Scientist: The target is an anti-sigma factor antagonist from Planctomycetota: MQKRRVKMAGLKIRMKKLGDGAVLLVVSGYLDAHTFEEMEKVMERLFDANIYKIIVDMSQLSYISSAGAGVFISKVGQATENGGNIVFLRPSEPVMEVFDLLGLTQIFPIVYSEKEALAQFGLAP

The starting nanobody, numbered sequentially rather than by an antibody scheme, is: EVQLVESGGRLVRTGGSLRLSCAASGFTFNLVNIGWFRQAPGKEREVVAAIRASTGKPTHASFVKGRFTISRDNAKNTVYLQMNSLKPEDTAVYYCAAIARLPGSRYGLYLYWGQGTQVTVSS

Predicted structure:
Amino acid sequence: MQKRRVKMAGLKIRMKKLGDGAVLLVVSGYLDAHTFEEMEKVMERLFDANIYKIIVDMSQLSYISSAGAGVFISKVGQATENGGNIVFLRPSEPVMEVFDLLGLTQIFPIVYSEKEALAQFGLAP
Amino acid sequence: EVQLVESGGRLVRTGGSLRLSCAASGFTFNLVNIGWFRQAPGKEREVVAAIRASTGKPTHASFVKGRFTISRDNAKNTVYLQMNSLKPEDTAVYYCAAIARLPGSRYGLYLYWGQGTQVTVSS
């Protein structure tokens, strides 16, 4: 059988330390009802390590659902209460449509360069 | 305390119209966004339309643009979804949902859901 299927969509999260209690999360694939718990666990581990300055690089994220976006909604309060934030880097137009519909553009900084993202936390490139 | 109560879902024919209502309460000055989601059988909930609380500006998902219109009556704390030119693909449970900051949670945001109202579009 010559059926070429894209594997069931998954989520991949890579972490890069940025210093000063900041990290860059590079997310790829699909952040949805089947994968949101992976992102939730990563965020919880960061908070357990007292890391509250989080840049989420979405340049490789193909899809986000309301369940996926809900992770960030649920976690931003803890980040900001502890002197941090959650910053979105390079969301695609489809991802931005979801963010706009949910009103997240009023809540989260959204930037399109790593320099801008670092500046949200007073960090130099 | 915080409540979202949907009403108006029913069976309609293809090409028909339907108006959904969502009575919202317990959201003093902390509401960020309020709107409608839907969940068809076997699919994830997806956002349909929303109103930004600070400006009253409506936003509609591309798949319903020109057919559905969200509106809000602030005096009644009620959000409406006018659904025109209905298709069988619009069959879903429709949920009212809101993002709000509760008093005592200065930085916390919460996503609240209603119980849902069934819309069925027959061919």

All structures and binding outcomes here come from computation, not measurement.

What does N33D in the binder's CDR1 do?

Colleague: The candidate is predicted to bind more weakly. N33 hydrogen-bonds to the backbone of target L101 and L102 and rests against L102 and G103. Aspartate yields no reliable pose, possibly because it cannot donate hydrogen bonds as the amide does.

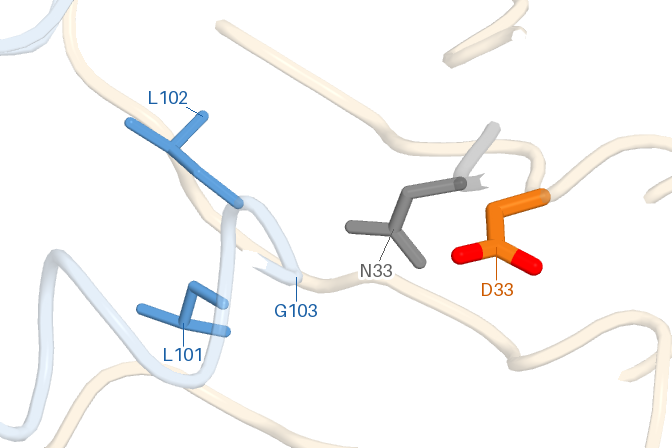
N33D beside target L101, L102 and G103, with the old side chain gray, the new one orange and target residues blue. Dashes in these pictures mark polar contacts in a single prediction; some don't hold up in repeat predictions, and the text doesn't count them.

Scientist: What about L31R in CDR1 with R52S in CDR2?

Colleague: That pair is predicted to be damaging. L31 has no consistent partner, whereas R52 hydrogen-bonds to target T105 and lies against Q106. Losing arginine's reach may matter, but the new pose is uncertain and neither substitution is isolated.

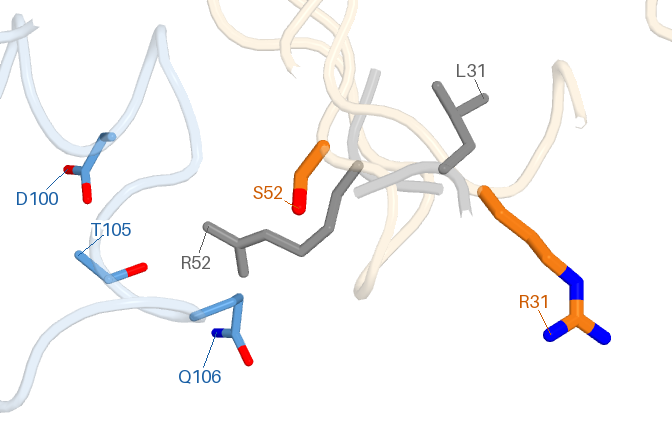
R52S and L31R, with target D100, T105 and Q106.

Scientist: And N33L together with Y110R in CDR3?

Colleague: This is expected to be a weaker binder. Leucine cannot make N33's hydrogen bonds to the target backbone, while Y110 only grazes target I73. With no dependable pose, the blame cannot be divided.

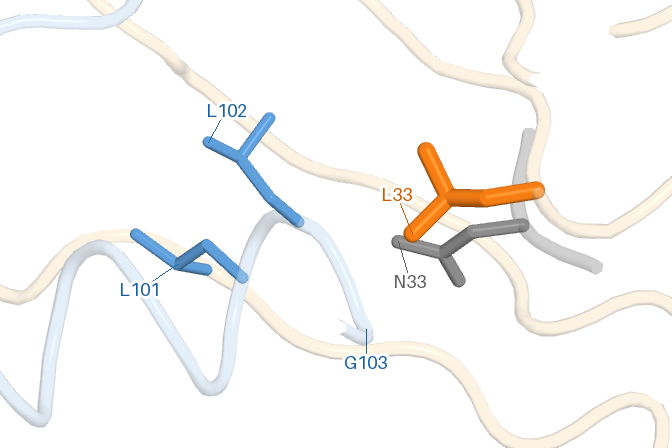
N33L near target L101, L102 and G103.

Scientist: How does T59Y in CDR2 fare?

Colleague: It is predicted to bind far more weakly. T59 just brushes target D100 and L101, and the candidate has no convincing placement. Perhaps a large, rigid ring does not fit there.

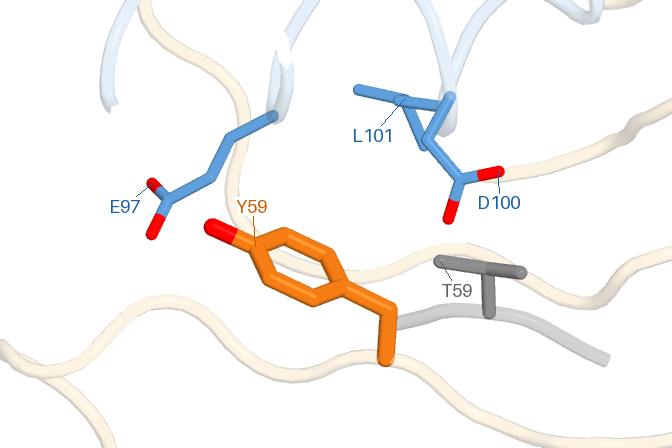
T59Y with target E97, D100 and L101.

Scientist: Suppose V32I in CDR1 accompanies Y110R?

Colleague: Weaker binding is predicted. V32 sits against target I107, and Y110 is at the edge of target I73. The new arrangement is unresolved, so the contacts cannot say which substitution is responsible.

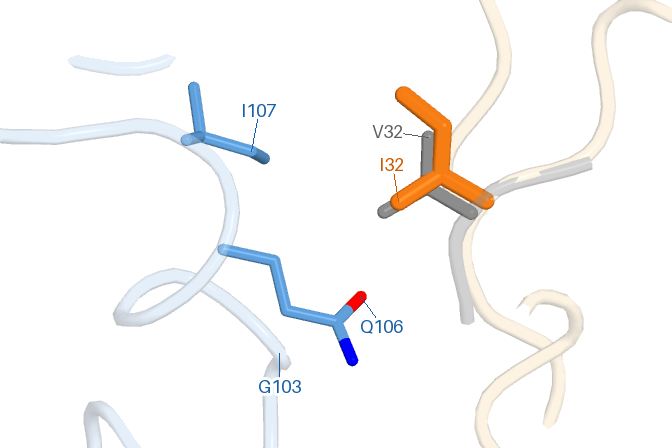
V32I beside target G103, Q106 and I107.

Scientist: What of S54R in CDR2 with L109E in CDR3?

Colleague: Together they are predicted to be severely damaging. S54 hydrogen-bonds to target Q106, and L109 nestles against target V76 and I107. A carboxylate beside those hydrophobic side chains is plausibly costly, but no trustworthy pose emerges, and the arginine may contribute too.

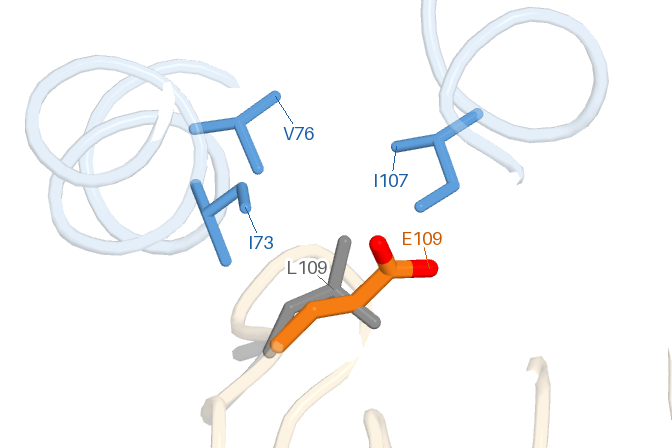
L109E laid onto the earlier design's pose, with target I73, V76 and I107.

Scientist: And N33L by itself?

Colleague: It is expected to be a much weaker binder, with no settled pose. Leucine and aspartate are both roughly asparagine's size, so their failures suggest that the target backbone around L101 needs the amide's hydrogen bonding.

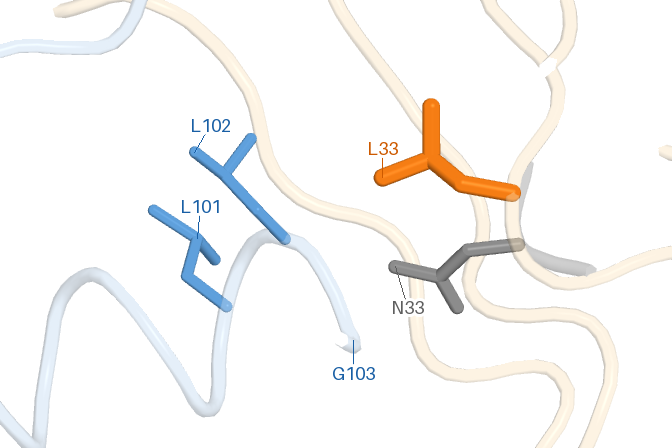
N33L alongside target L101, L102 and G103.

Scientist: And V32I by itself?

Colleague: This candidate is predicted to bind more tightly, and replaces the starting design as the current lead. I32 keeps valine's partner, target I107, and its extra carbon may improve the hydrophobic fit. That points to Y110R as the liability in their earlier pairing.

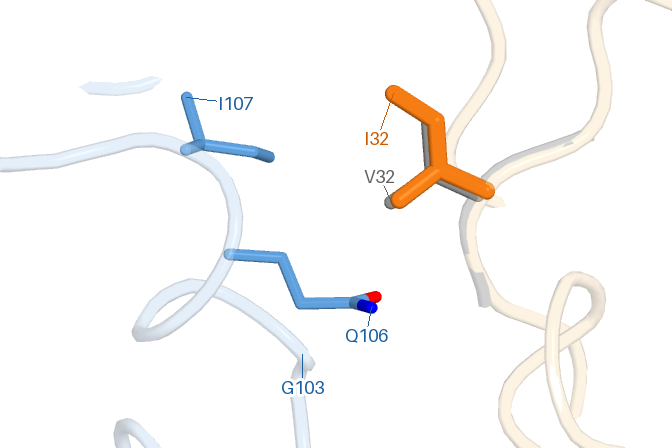
V32I with target G103, Q106 and I107.

Scientist: Building on that, what does T59P do?

Colleague: It is predicted to be highly damaging. In the current lead, T59 leans on target L101, while proline gives no reliable pose. Its constrained backbone and missing amide hydrogen may distort this stretch of CDR2.

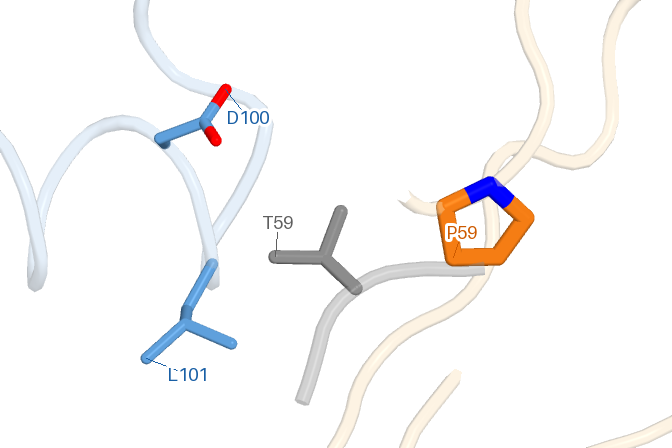
T59P overlaid on the earlier design's pose, with target D100 and L101.

Scientist: How about Y107H in CDR3?

Colleague: It is predicted to be tolerated, with no real gain, so Y107 stays. Both rings lie against target G77, T80 and E81 on a helix. Histidine adds a hydrogen bond to T80 without evident benefit.

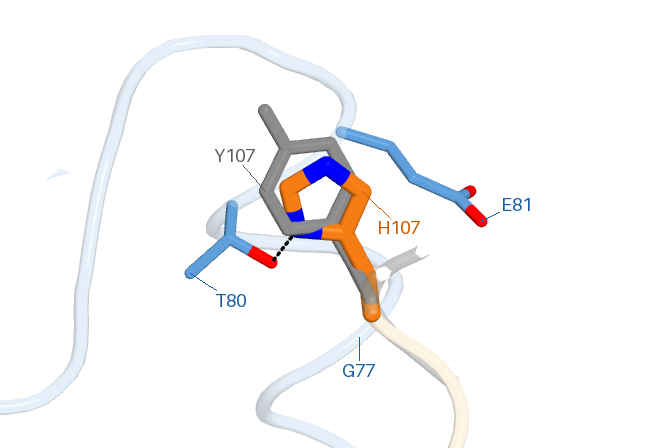
Y107H beside target G77, T80 and E81.

Scientist: And L111W, also in CDR3?

Colleague: That is predicted to be advantageous and joins the current lead. L111 has no stable contact, but tryptophan reaches target I73 and L102, probably covering hydrophobic surface that leucine leaves open. Binder V47 also gains contact with target L102, while binder T59 loses its packing against target L101.

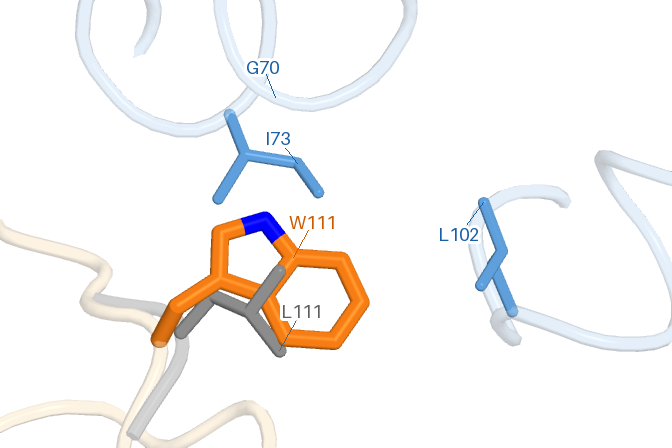
L111W with target G70, I73 and L102.

Scientist: What happens with T59L and L109V together?

Colleague: The candidate is expected to be a stronger binder, and both are kept. L59 presses against target D100 and L101, which threonine only skims. V109 retains target I107 and trades V76 for I73.

Elsewhere, binder I32 gains target G103 and Q106, one N33 hydrogen bond moves from the target backbone at L102 to D100, and binder S54 loses its bond to target Q106. Closer nonpolar packing may explain the gain, though neither substitution can be credited alone.

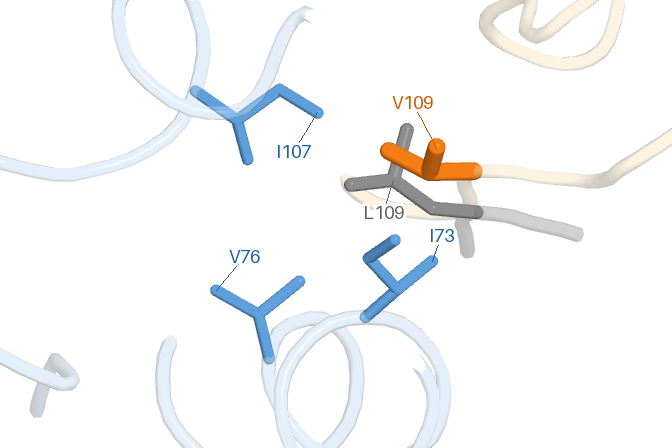
L109V near target I73, V76 and I107.

Scientist: What does Y107H do in this setting?

Colleague: Predicted binding is essentially unchanged, and tyrosine remains. Either ring meets target T80 and E81, suggesting that this polar patch accepts both.

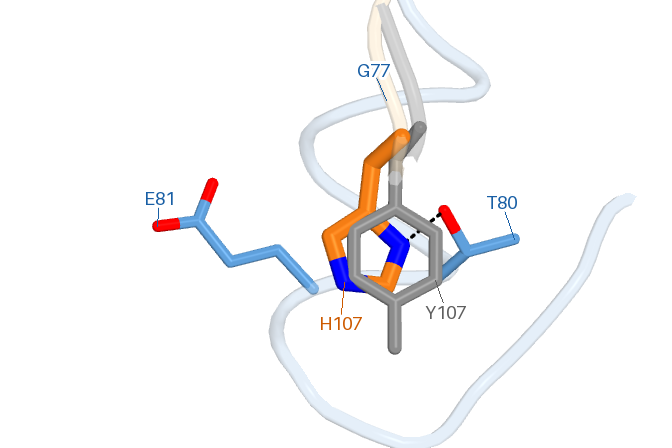
Y107H with target G77, T80 and E81.

Scientist: And S54T?

Colleague: It is predicted to be neutral and is not adopted. S54 now hardly reaches target Q106. Threonine restores the hydrogen bond, which may be worth little because water can satisfy the same groups.

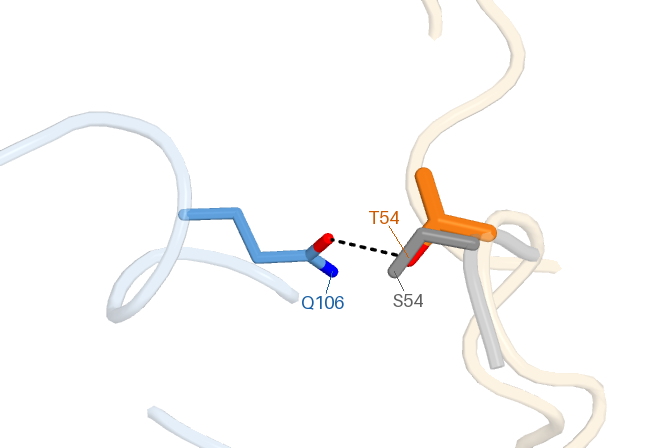
S54T beside target Q106.

Scientist: What about I32R with the reversion W111L?

Colleague: That candidate is predicted to bind far more weakly. I32 fits against target G103, Q106 and I107, whereas arginine merely brushes Q106. W111 spans target I73 and L102, but leucine only grazes I73.

Binder N33 also loses hydrogen bonds to target Q106 and the D100 backbone. Binder I99 shifts from target I73 to L102, and binder S105 gains a hydrogen bond to target E81, without making up the loss. Both substitutions remove packing, so both probably contribute.

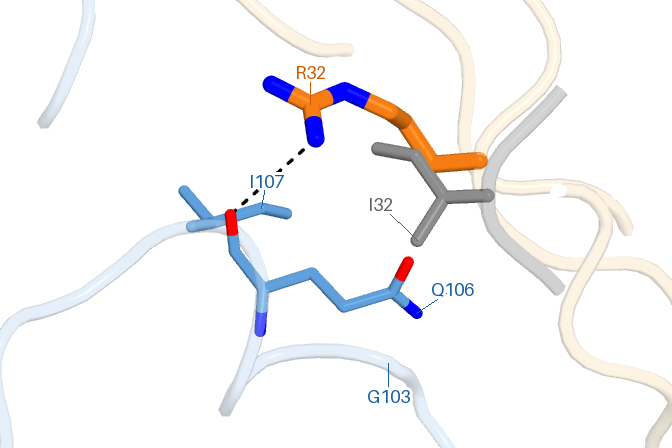
I32R with target G103, Q106 and I107.

Scientist: And R101F in CDR3?

Colleague: It is expected to bind about as well, so the current lead stands. Both side chains only skirt target Q106 and I107, which may be why their chemistry matters little. Binder N33 loses its packing against target L102 at no apparent net cost.

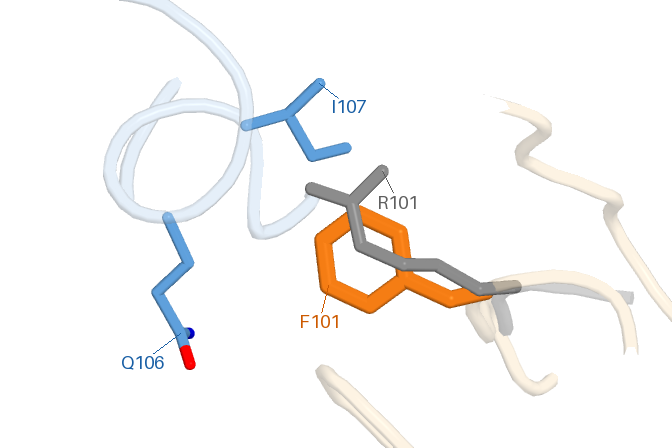
R101F near target Q106 and I107.

Scientist: Which design comes out best overall?

Colleague: The one carrying V32I, T59L, L109V and L111W, which has a confidently modelled interface and is predicted to bind far more tightly than the start: EVQLVESGGRLVRTGGSLRLSCAASGFTFNLINIGWFRQAPGKEREVVAAIRASTGKPLHASFVKGRFTISRDNAKNTVYLQMNSLKPEDTAVYYCAAIARLPGSRYGVYWYWGQGTQVTVSS

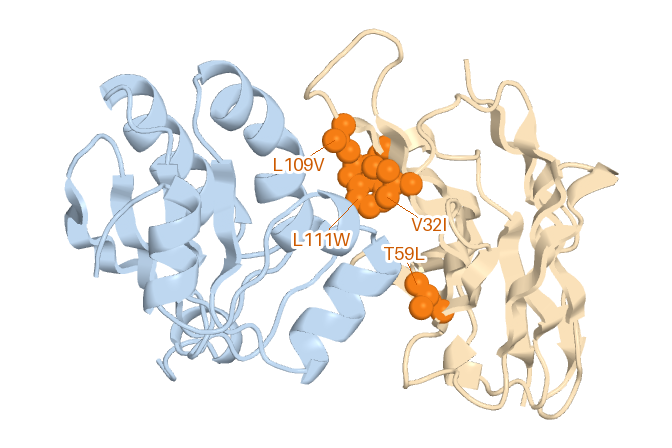
The final complex, with the target pale blue, the binder pale orange and side chains that differ from the start as orange spheres.

Scientist: So what does this target want from a binder?

Colleague: The predictions favor nonpolar side chains against target I73, L101, L102 and I107. Binder I32 and W111 each help individually, while L59 and V109 are supported only as a pair. They also favor asparagine at binder position 33, hydrogen-bonding to the target backbone.

Around these, binder R52 forms a salt bridge with target D100. Framework F37 and V47 add packing, and E44, R45 and S62 add hydrogen bonds, though these framework positions go untested. The binder has some latitude for histidine at 107, threonine at 54 and phenylalanine at 101.

The predictions disfavor aspartate or leucine at binder position 33, tyrosine or proline at 59, and arginine at 110. Charges at 32 or 109, facing the hydrophobic patch, also look risky, although that evidence comes only from paired substitutions.